Mutating a nanobody against a YbjN domain-containing protein

The target is a YbjN domain-containing protein from Desulfovibrionaceae: MTIEQIFQLLQAEGYLPRLDDDGDIVFKAQGRHVFASAQEDDPDFMRFFLDLYIDAGETSKAALLQAANHAQRKLKCVKSMLLRSDEDGFLIRLSVELFTDMATLSRCATRCIDILCTATHSVQKSITNDEQD

The starting nanobody, numbered sequentially along its chain, is: QVQLVESGGGSVQPGGSLRLSCVVSGYTGDDFMFGWFRQVPGKGLEWVSGIDGNTGSTYYADSVKGRFTISQDNAKNTVYLQMNSLKPEDTAMYYCAADDFDDTDYEGPNYWGKGTQVTVSS

Predicted complex (target, then binder):
């Protein structure tokens, strides 16, 4: 799959994608900006992802990583990465990564986006209060 | 209060050209994408082309690549669609649309024009 094929698939699904400065797809879904990328040397691979910045006053590193682990255990294909951790806060990337083709992606893209947004909500909810699921 | 007014539609023979204009007023945001959609009576809307109002990056549906060119003139607050090599299947009502990318409550365009008719007939 190429970035152009994924772009056209998202348009056919009713999204309004654009390309960012890095050449990744960005679009609006479920109250968020969601990104999509392909890998030039692996045409079977693609991902949907987004980044969360969380202020250090809102959570601890341990609580954030526990919330991210919970989301990954609960939902298919979710990957989380803590990209930055410092005194001011945390940058965490959530992604749905898959090996797929255009036919399969056409059938499941909306579900993948739903999974990513659900994972994101789960993490944000877990860190804004003491509730554990 | 974003308002979009299309013009430039009309009748043309196959292989002909038309240029659609969309005058945009009330635009106050920094991150708008503008686009053209079309609709044949009794069918759904089809996205045709888009332009990032900030970067100038352009996007096209496969069915119009190489034949249509979207552009903007910021001094006139106008978005254009140059349509060349027109085919009978391009016959539709054409709508200009504006999408406020920062308003994530909407997955699609926030604002729409009333449309302009394009007819390609032999």
């Amino acid at each position: 799959m190429t970035i152009e094929q994924i772009f056209q698939l998202l348009q056919a699904e009713g999204y309004l994608p654009r390309l960012d400065d890095d050449g990744d797809i960005v679009f609006k879904a479920q109250g968020r900006h969601v990104f999509a990328s392909a890998q030039e040397d692996d045409p079977d691979f693609m991902r949907f992802f987004l980044d969360l910045y969380i202020d250090a006053g809102e959570t601890s590193k341990a609580a954030l990583l526990q919330a991210a682990n919970h989301a990954q255990r609960k939902l298919k294909c979710v990957k989380s990465m803590l990209l930055r951790s410092d005194e001011d806060g945390f940058l965490i990337r959530l992604s749905v990564e898959l090996f797929t083709d255009m036919a399969t992606l056409s059938r499941c893209a909306t579900r993948c986006i739903d999974i990513l947004c659900t994972a994101t909500h789960s993490v944000q909810k877990s860190i804004t209060n003491d509730e554990q699921d | 209060q974003v308002q979009l007014v299309e013009s430039g539609g009309g009748s043309v023979q196959p292989g002909g050209s038309l240029r659609l204009s969309c005058v945009v007023s009330g635009y106050t945001g920094d991150d708008f994408m503008f686009g053209w959609f079309r609709q044949v009576p009794g069918k759904g809307l089809e996205w045709v082309s888009g332009i990032d109002g900030n970067t100038g990056s352009t996007y096209y549906a496969d069915s119009v690549k190489g034949r249509f060119t979207i552009s903007q003139d910021n001094a006139k607050n106008t978005v254009y669609l140059q349509m060349n090599s027109l085919k009978p299947e391009d016959t539709a009502m054409y709508y200009c649309a504006a999408d406020d990318f920062d308003d994530t409550d909407y997955e699609g365009p926030n604002y729409w024009g009333k449309g302009t008719q394009v007819t390609v007939s032999s």

Every structure and every change in binding described here is a computed prediction, not a measurement.

The first candidate pairs M33V in CDR1 with N110R in CDR3, and is predicted to enhance affinity. Where Met33 rests against the target's Arg18, the shorter, branched valine meets both Arg18 and Leu16, plausibly a snugger nonpolar fit. Binder position 110 only grazes target Lys28 before and after. Elsewhere, the binder's Tyr59 gains contact with target Gln11, while hydrogen bonds to target Gln8 and Lys28 are lost. Neither mutation can take the credit alone, and both enter the baseline, the best design so far.

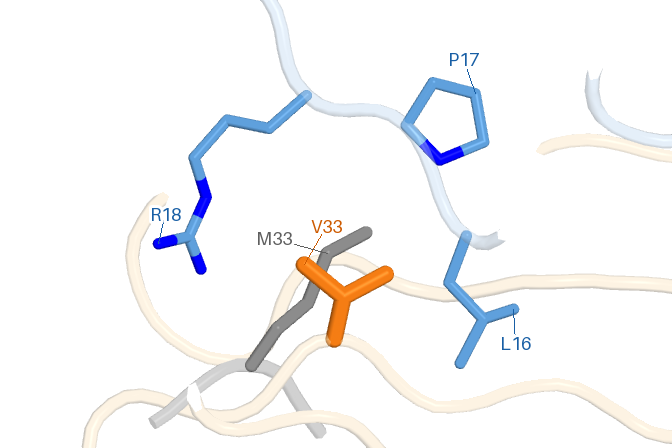
M33V is shown beside target Leu16, Pro17 and Arg18, with the old side chain in gray, the new one in orange and target residues in blue. In every panel, a dashed line is a polar contact in that particular model; the discussion ignores those that don't recur across predictions.

The next candidate combines Y59E in CDR2 with G108A and P109V in CDR3, and is a predicted improvement on the baseline. Glu59 keeps the tyrosine's contacts with Phe7 and Gln11 on a target helix. Position 108 goes from brushing target Gly14 and Lys28 to brushing Gly31, and Val109 gives up the proline's contact with target Leu16. The pose shifts: binder Arg110 now lies against Leu16 and hydrogen-bonds to the Gly14 backbone, while binder Asp99 loses its salt bridge to Lys28. The arginine's new footing may outweigh the losses, though the mutations cannot be judged separately here. All three are carried forward.

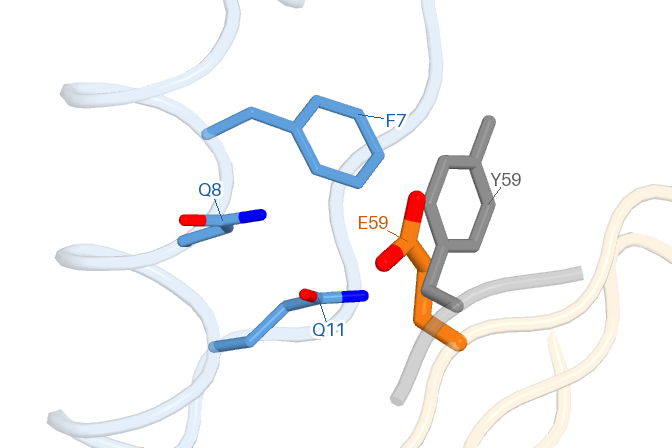
Y59E is shown with target Phe7, Gln8 and Gln11.

With F101M in CDR3, modelled target engagement is reduced relative to the baseline. The binder's Phe101 lies across the target's strand residues Arg18, Val26, Phe27 and Lys28. Methionine keeps Arg18 and Lys28 and adds a backbone hydrogen bond to target His33, but lets go of Val26 and Phe27. A flexible chain probably covers this patch less well than a broad ring, and Phe101 stays.

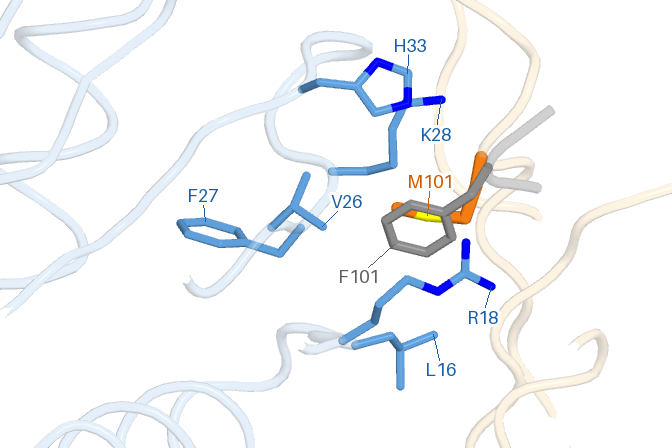
F101M is shown with target Leu16, Arg18, Val26, Phe27, Lys28 and His33.

D99P, also in CDR3, is classed as strongly affinity-reducing in the prediction. The binder's Asp99 sits against target Leu16 and Lys28, whereas the proline candidate cannot be placed reliably on the target. Proline removes a negative charge near the lysine and restricts the backbone, either of which could unsettle the loop. It is dropped.

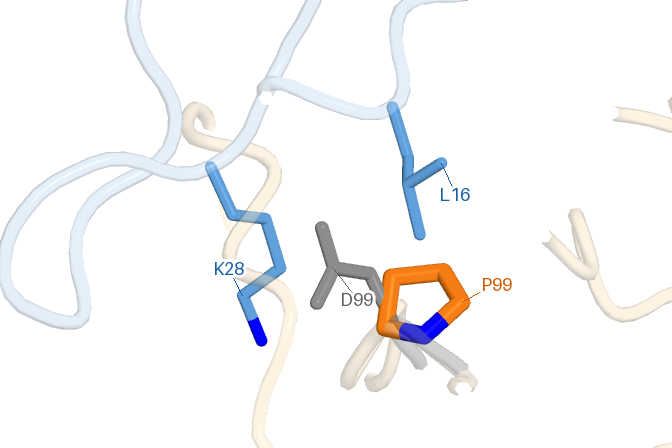
D99P is laid onto the baseline pose beside target Leu16 and Lys28.

E59L is a predicted regression from the baseline. The binder's Glu59 touches both Phe7 and Gln11 of the target, while leucine retains only Phe7. A purely nonpolar side chain may suit the ring but offer little to the polar glutamine. Glutamate is retained.

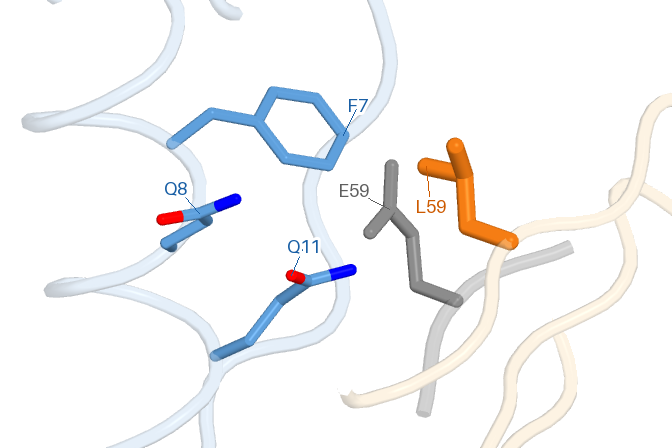
E59L is shown with target Phe7, Gln8 and Gln11.

The computed effect of F34M in CDR1 is a large reduction in target engagement. Both side chains make only glancing contact with target Leu16, so the contacts do not explain the result. This position usually points into a nanobody's core, and the ring may support CDR1 from beneath. The baseline keeps Phe34.

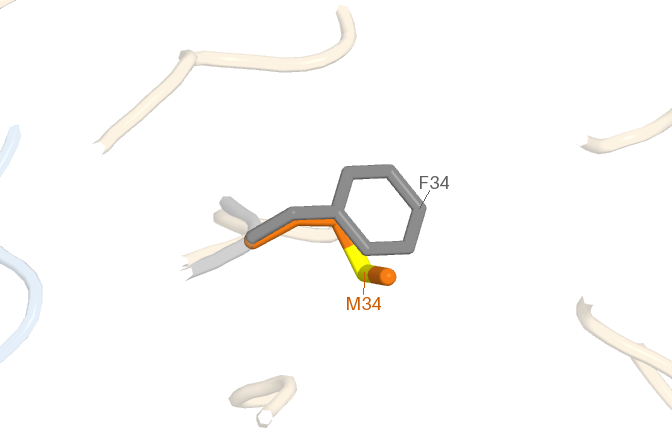
F34M is shown with no target residue near enough to draw.

D100E in CDR3 is predicted to reduce affinity. The binder's Asp100 makes a backbone hydrogen bond to target Lys28; with glutamate, the pose shifts, that bond disappears and the residue merely skims target His33. Since the charge is unchanged, the extra length may be disturbing the loop's shape. The mutation is set aside.

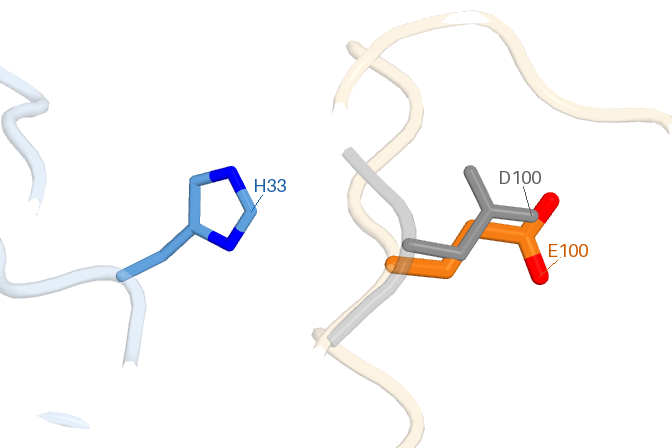
D100E is shown near target His33, with the old binder laid onto the new pose.

G35N, at the end of CDR1, is a large predicted regression. The binder's Gly35 just reaches target Leu16, and with asparagine no dependable binding arrangement emerges. There may simply be no room for a side chain this size, and glycine remains.

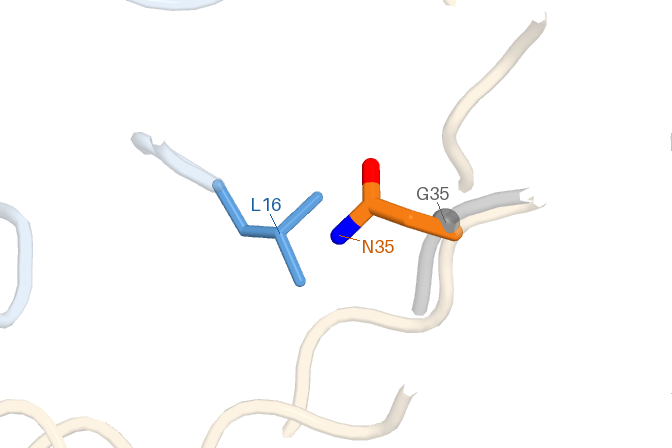
G35N is laid onto the baseline pose beside target Leu16.

With V33S, D52A and R110Y together, expected engagement falls far below the baseline. Beforehand, binder Val33 touches target Leu16 and Arg18, binder Asp52 forms a salt bridge with Arg18, and binder Arg110 holds target Gly14 and Leu16. The candidate has no trustworthy pose to compare. Lost nonpolar contact, charge pairing or hydrogen bonding could each contribute, and none of these mutations is kept.

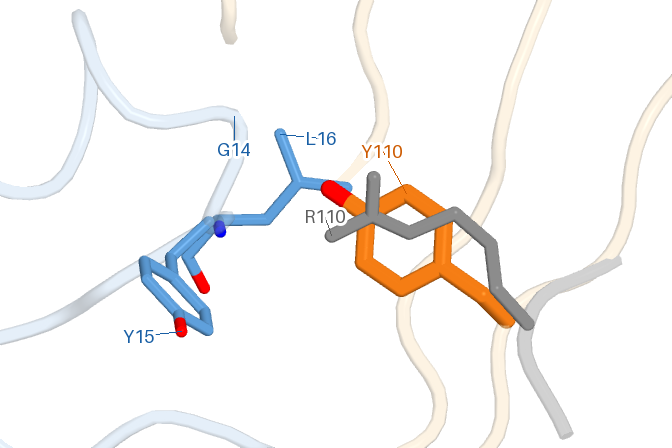
R110Y is laid onto the baseline pose beside target Gly14, Tyr15 and Leu16.

F101L is predicted to be strongly affinity-reducing. The phenylalanine's spread of contacts over the target's strands gives way to a complex too uncertain to interpret. Leucine, like methionine, is hydrophobic, which suggests that the site needs the ring's size and flatness as well. The baseline is unchanged.

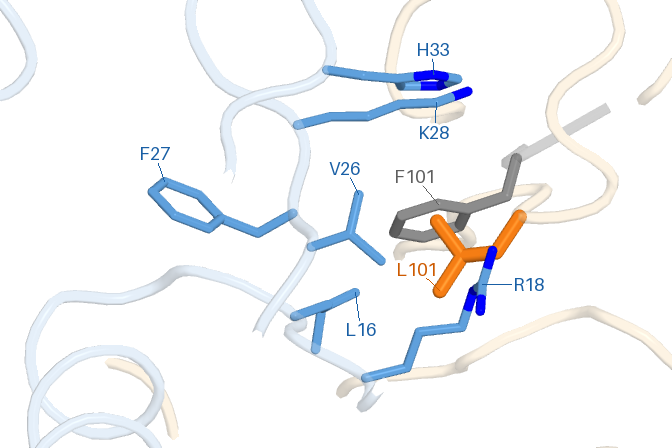
F101L is shown with target Leu16, Arg18, Val26, Phe27, Lys28 and His33.

The candidate carrying D31N, G35K and F101H is a steep computed regression. It removes the charge behind binder Asp31's salt bridge to target Arg18, puts a long side chain near target Leu16, and offers the target's strands a smaller, more polar ring. Its placement is unreliable, so the blame cannot be divided, although positions 35 and 101 have each been sensitive alone. All three are discarded.

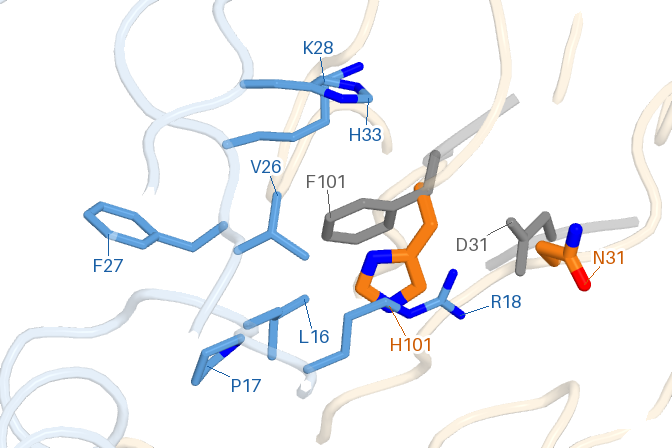
F101H and D31N are laid onto the baseline pose near target residues including Arg18, Val26, Phe27 and Lys28.

With V109T in CDR3, modelled engagement improves relative to the baseline. Neither valine nor threonine holds a lasting contact with the target, so the contacts offer no explanation. Threonine has a similar shape but carries a hydroxyl, which might suit solvent exposure or steady the loop. Thr109 joins the baseline.

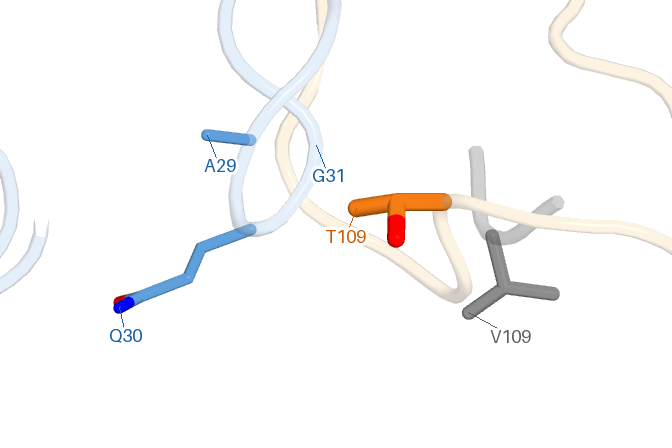
V109T is shown with target Ala29, Gln30 and Gly31.

D52E in CDR2 is classed as affinity-reducing in the prediction. The binder's Asp52 forms a salt bridge with target Arg18; glutamate still touches the arginine but loses that pairing. The longer side chain probably carries its charge out of position, and aspartate stays.

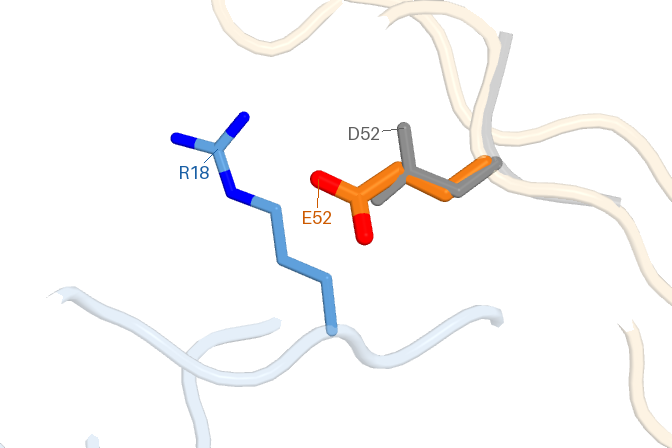
D52E is shown with target Arg18.

E59Y, which restores the starting residue, is a predicted improvement on the baseline. Both side chains contact target Phe7 and Gln11, but tyrosine may fit them better, offering a ring to one and a hydroxyl to the other. This suggests that Y59E was a passenger in the earlier successful combination, a reason to test grouped mutations singly. Tyr59 is carried forward.

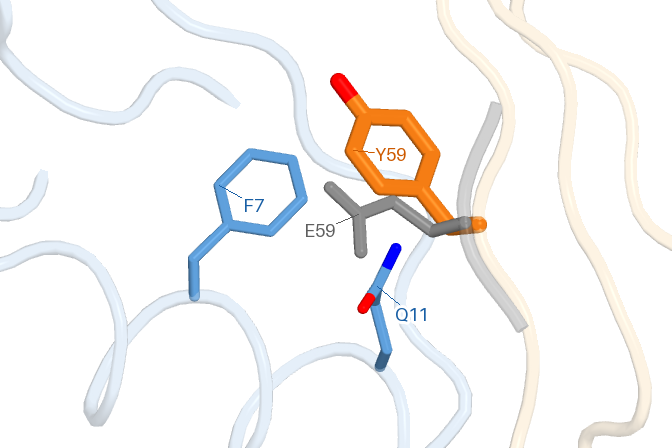
E59Y is shown with target Phe7 and Gln11.

The joint effect of D31Y, Y59W and D99Y is a sharp reduction in predicted engagement. In the baseline, binder Asp31 pairs with target Arg18, Tyr59 meets target Phe7 and Gln11, and Asp99 meets target Leu16 and Lys28. With bulkier aromatics at these positions, no credible pose is found. Crowding and the loss of negative charge near basic residues are both plausible causes, and the candidate is rejected.

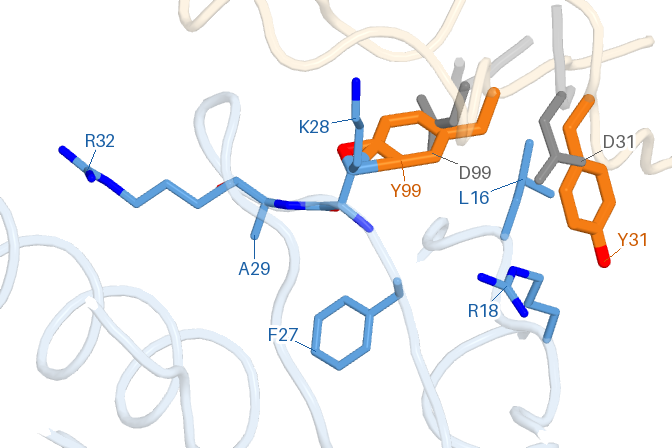
D99Y and D31Y are shown with target residues including Leu16, Arg18 and Lys28.

The best design overall is the baseline left by E59Y. It differs from the start by M33V, G108A, P109T and N110R, and is predicted to bind far better, with a confidently modelled interface. Its sequence is: QVQLVESGGGSVQPGGSLRLSCVVSGYTGDDFVFGWFRQVPGKGLEWVSGIDGNTGSTYYADSVKGRFTISQDNAKNTVYLQMNSLKPEDTAMYYCAADDFDDTDYEATRYWGKGTQVTVSS

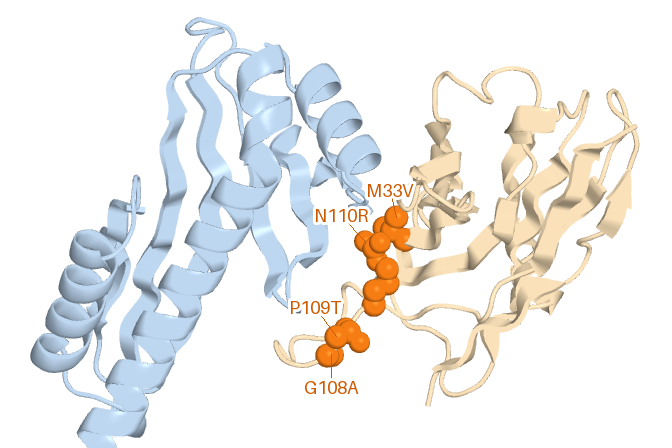
The whole final complex shows the target in pale blue and the binder in pale orange, with side chains that differ from the start as orange spheres.

Against this target, the predictions favor a binder that surrounds target Arg18 and Leu16 and covers the neighboring strands. Binder Asp31 and Asp52 supply salt bridges to Arg18, with the shorter acid preferred at 52, while a compact Val33 touches both target residues. Binder Phe37, Asp99 and Arg110 also meet Leu16, and Arg110 hydrogen-bonds to the target's Gly14 backbone. Phenylalanine is favored at binder position 101, spanning target Arg18, Val26, Phe27, Lys28 and His33, while binder Asp100 and Asp103 make backbone hydrogen bonds to Lys28. On the target helix, tyrosine does best at binder position 59, alongside framework Trp47, and away from direct contact threonine is preferred to valine at 109.

The predictions argue against aliphatic replacements for the binder's Phe101 or Phe34, longer acids at 52 or 100, proline at 99 and added bulk at Gly35. They also disfavor combinations that strip away the acids facing target Arg18, although those losses are never tested alone.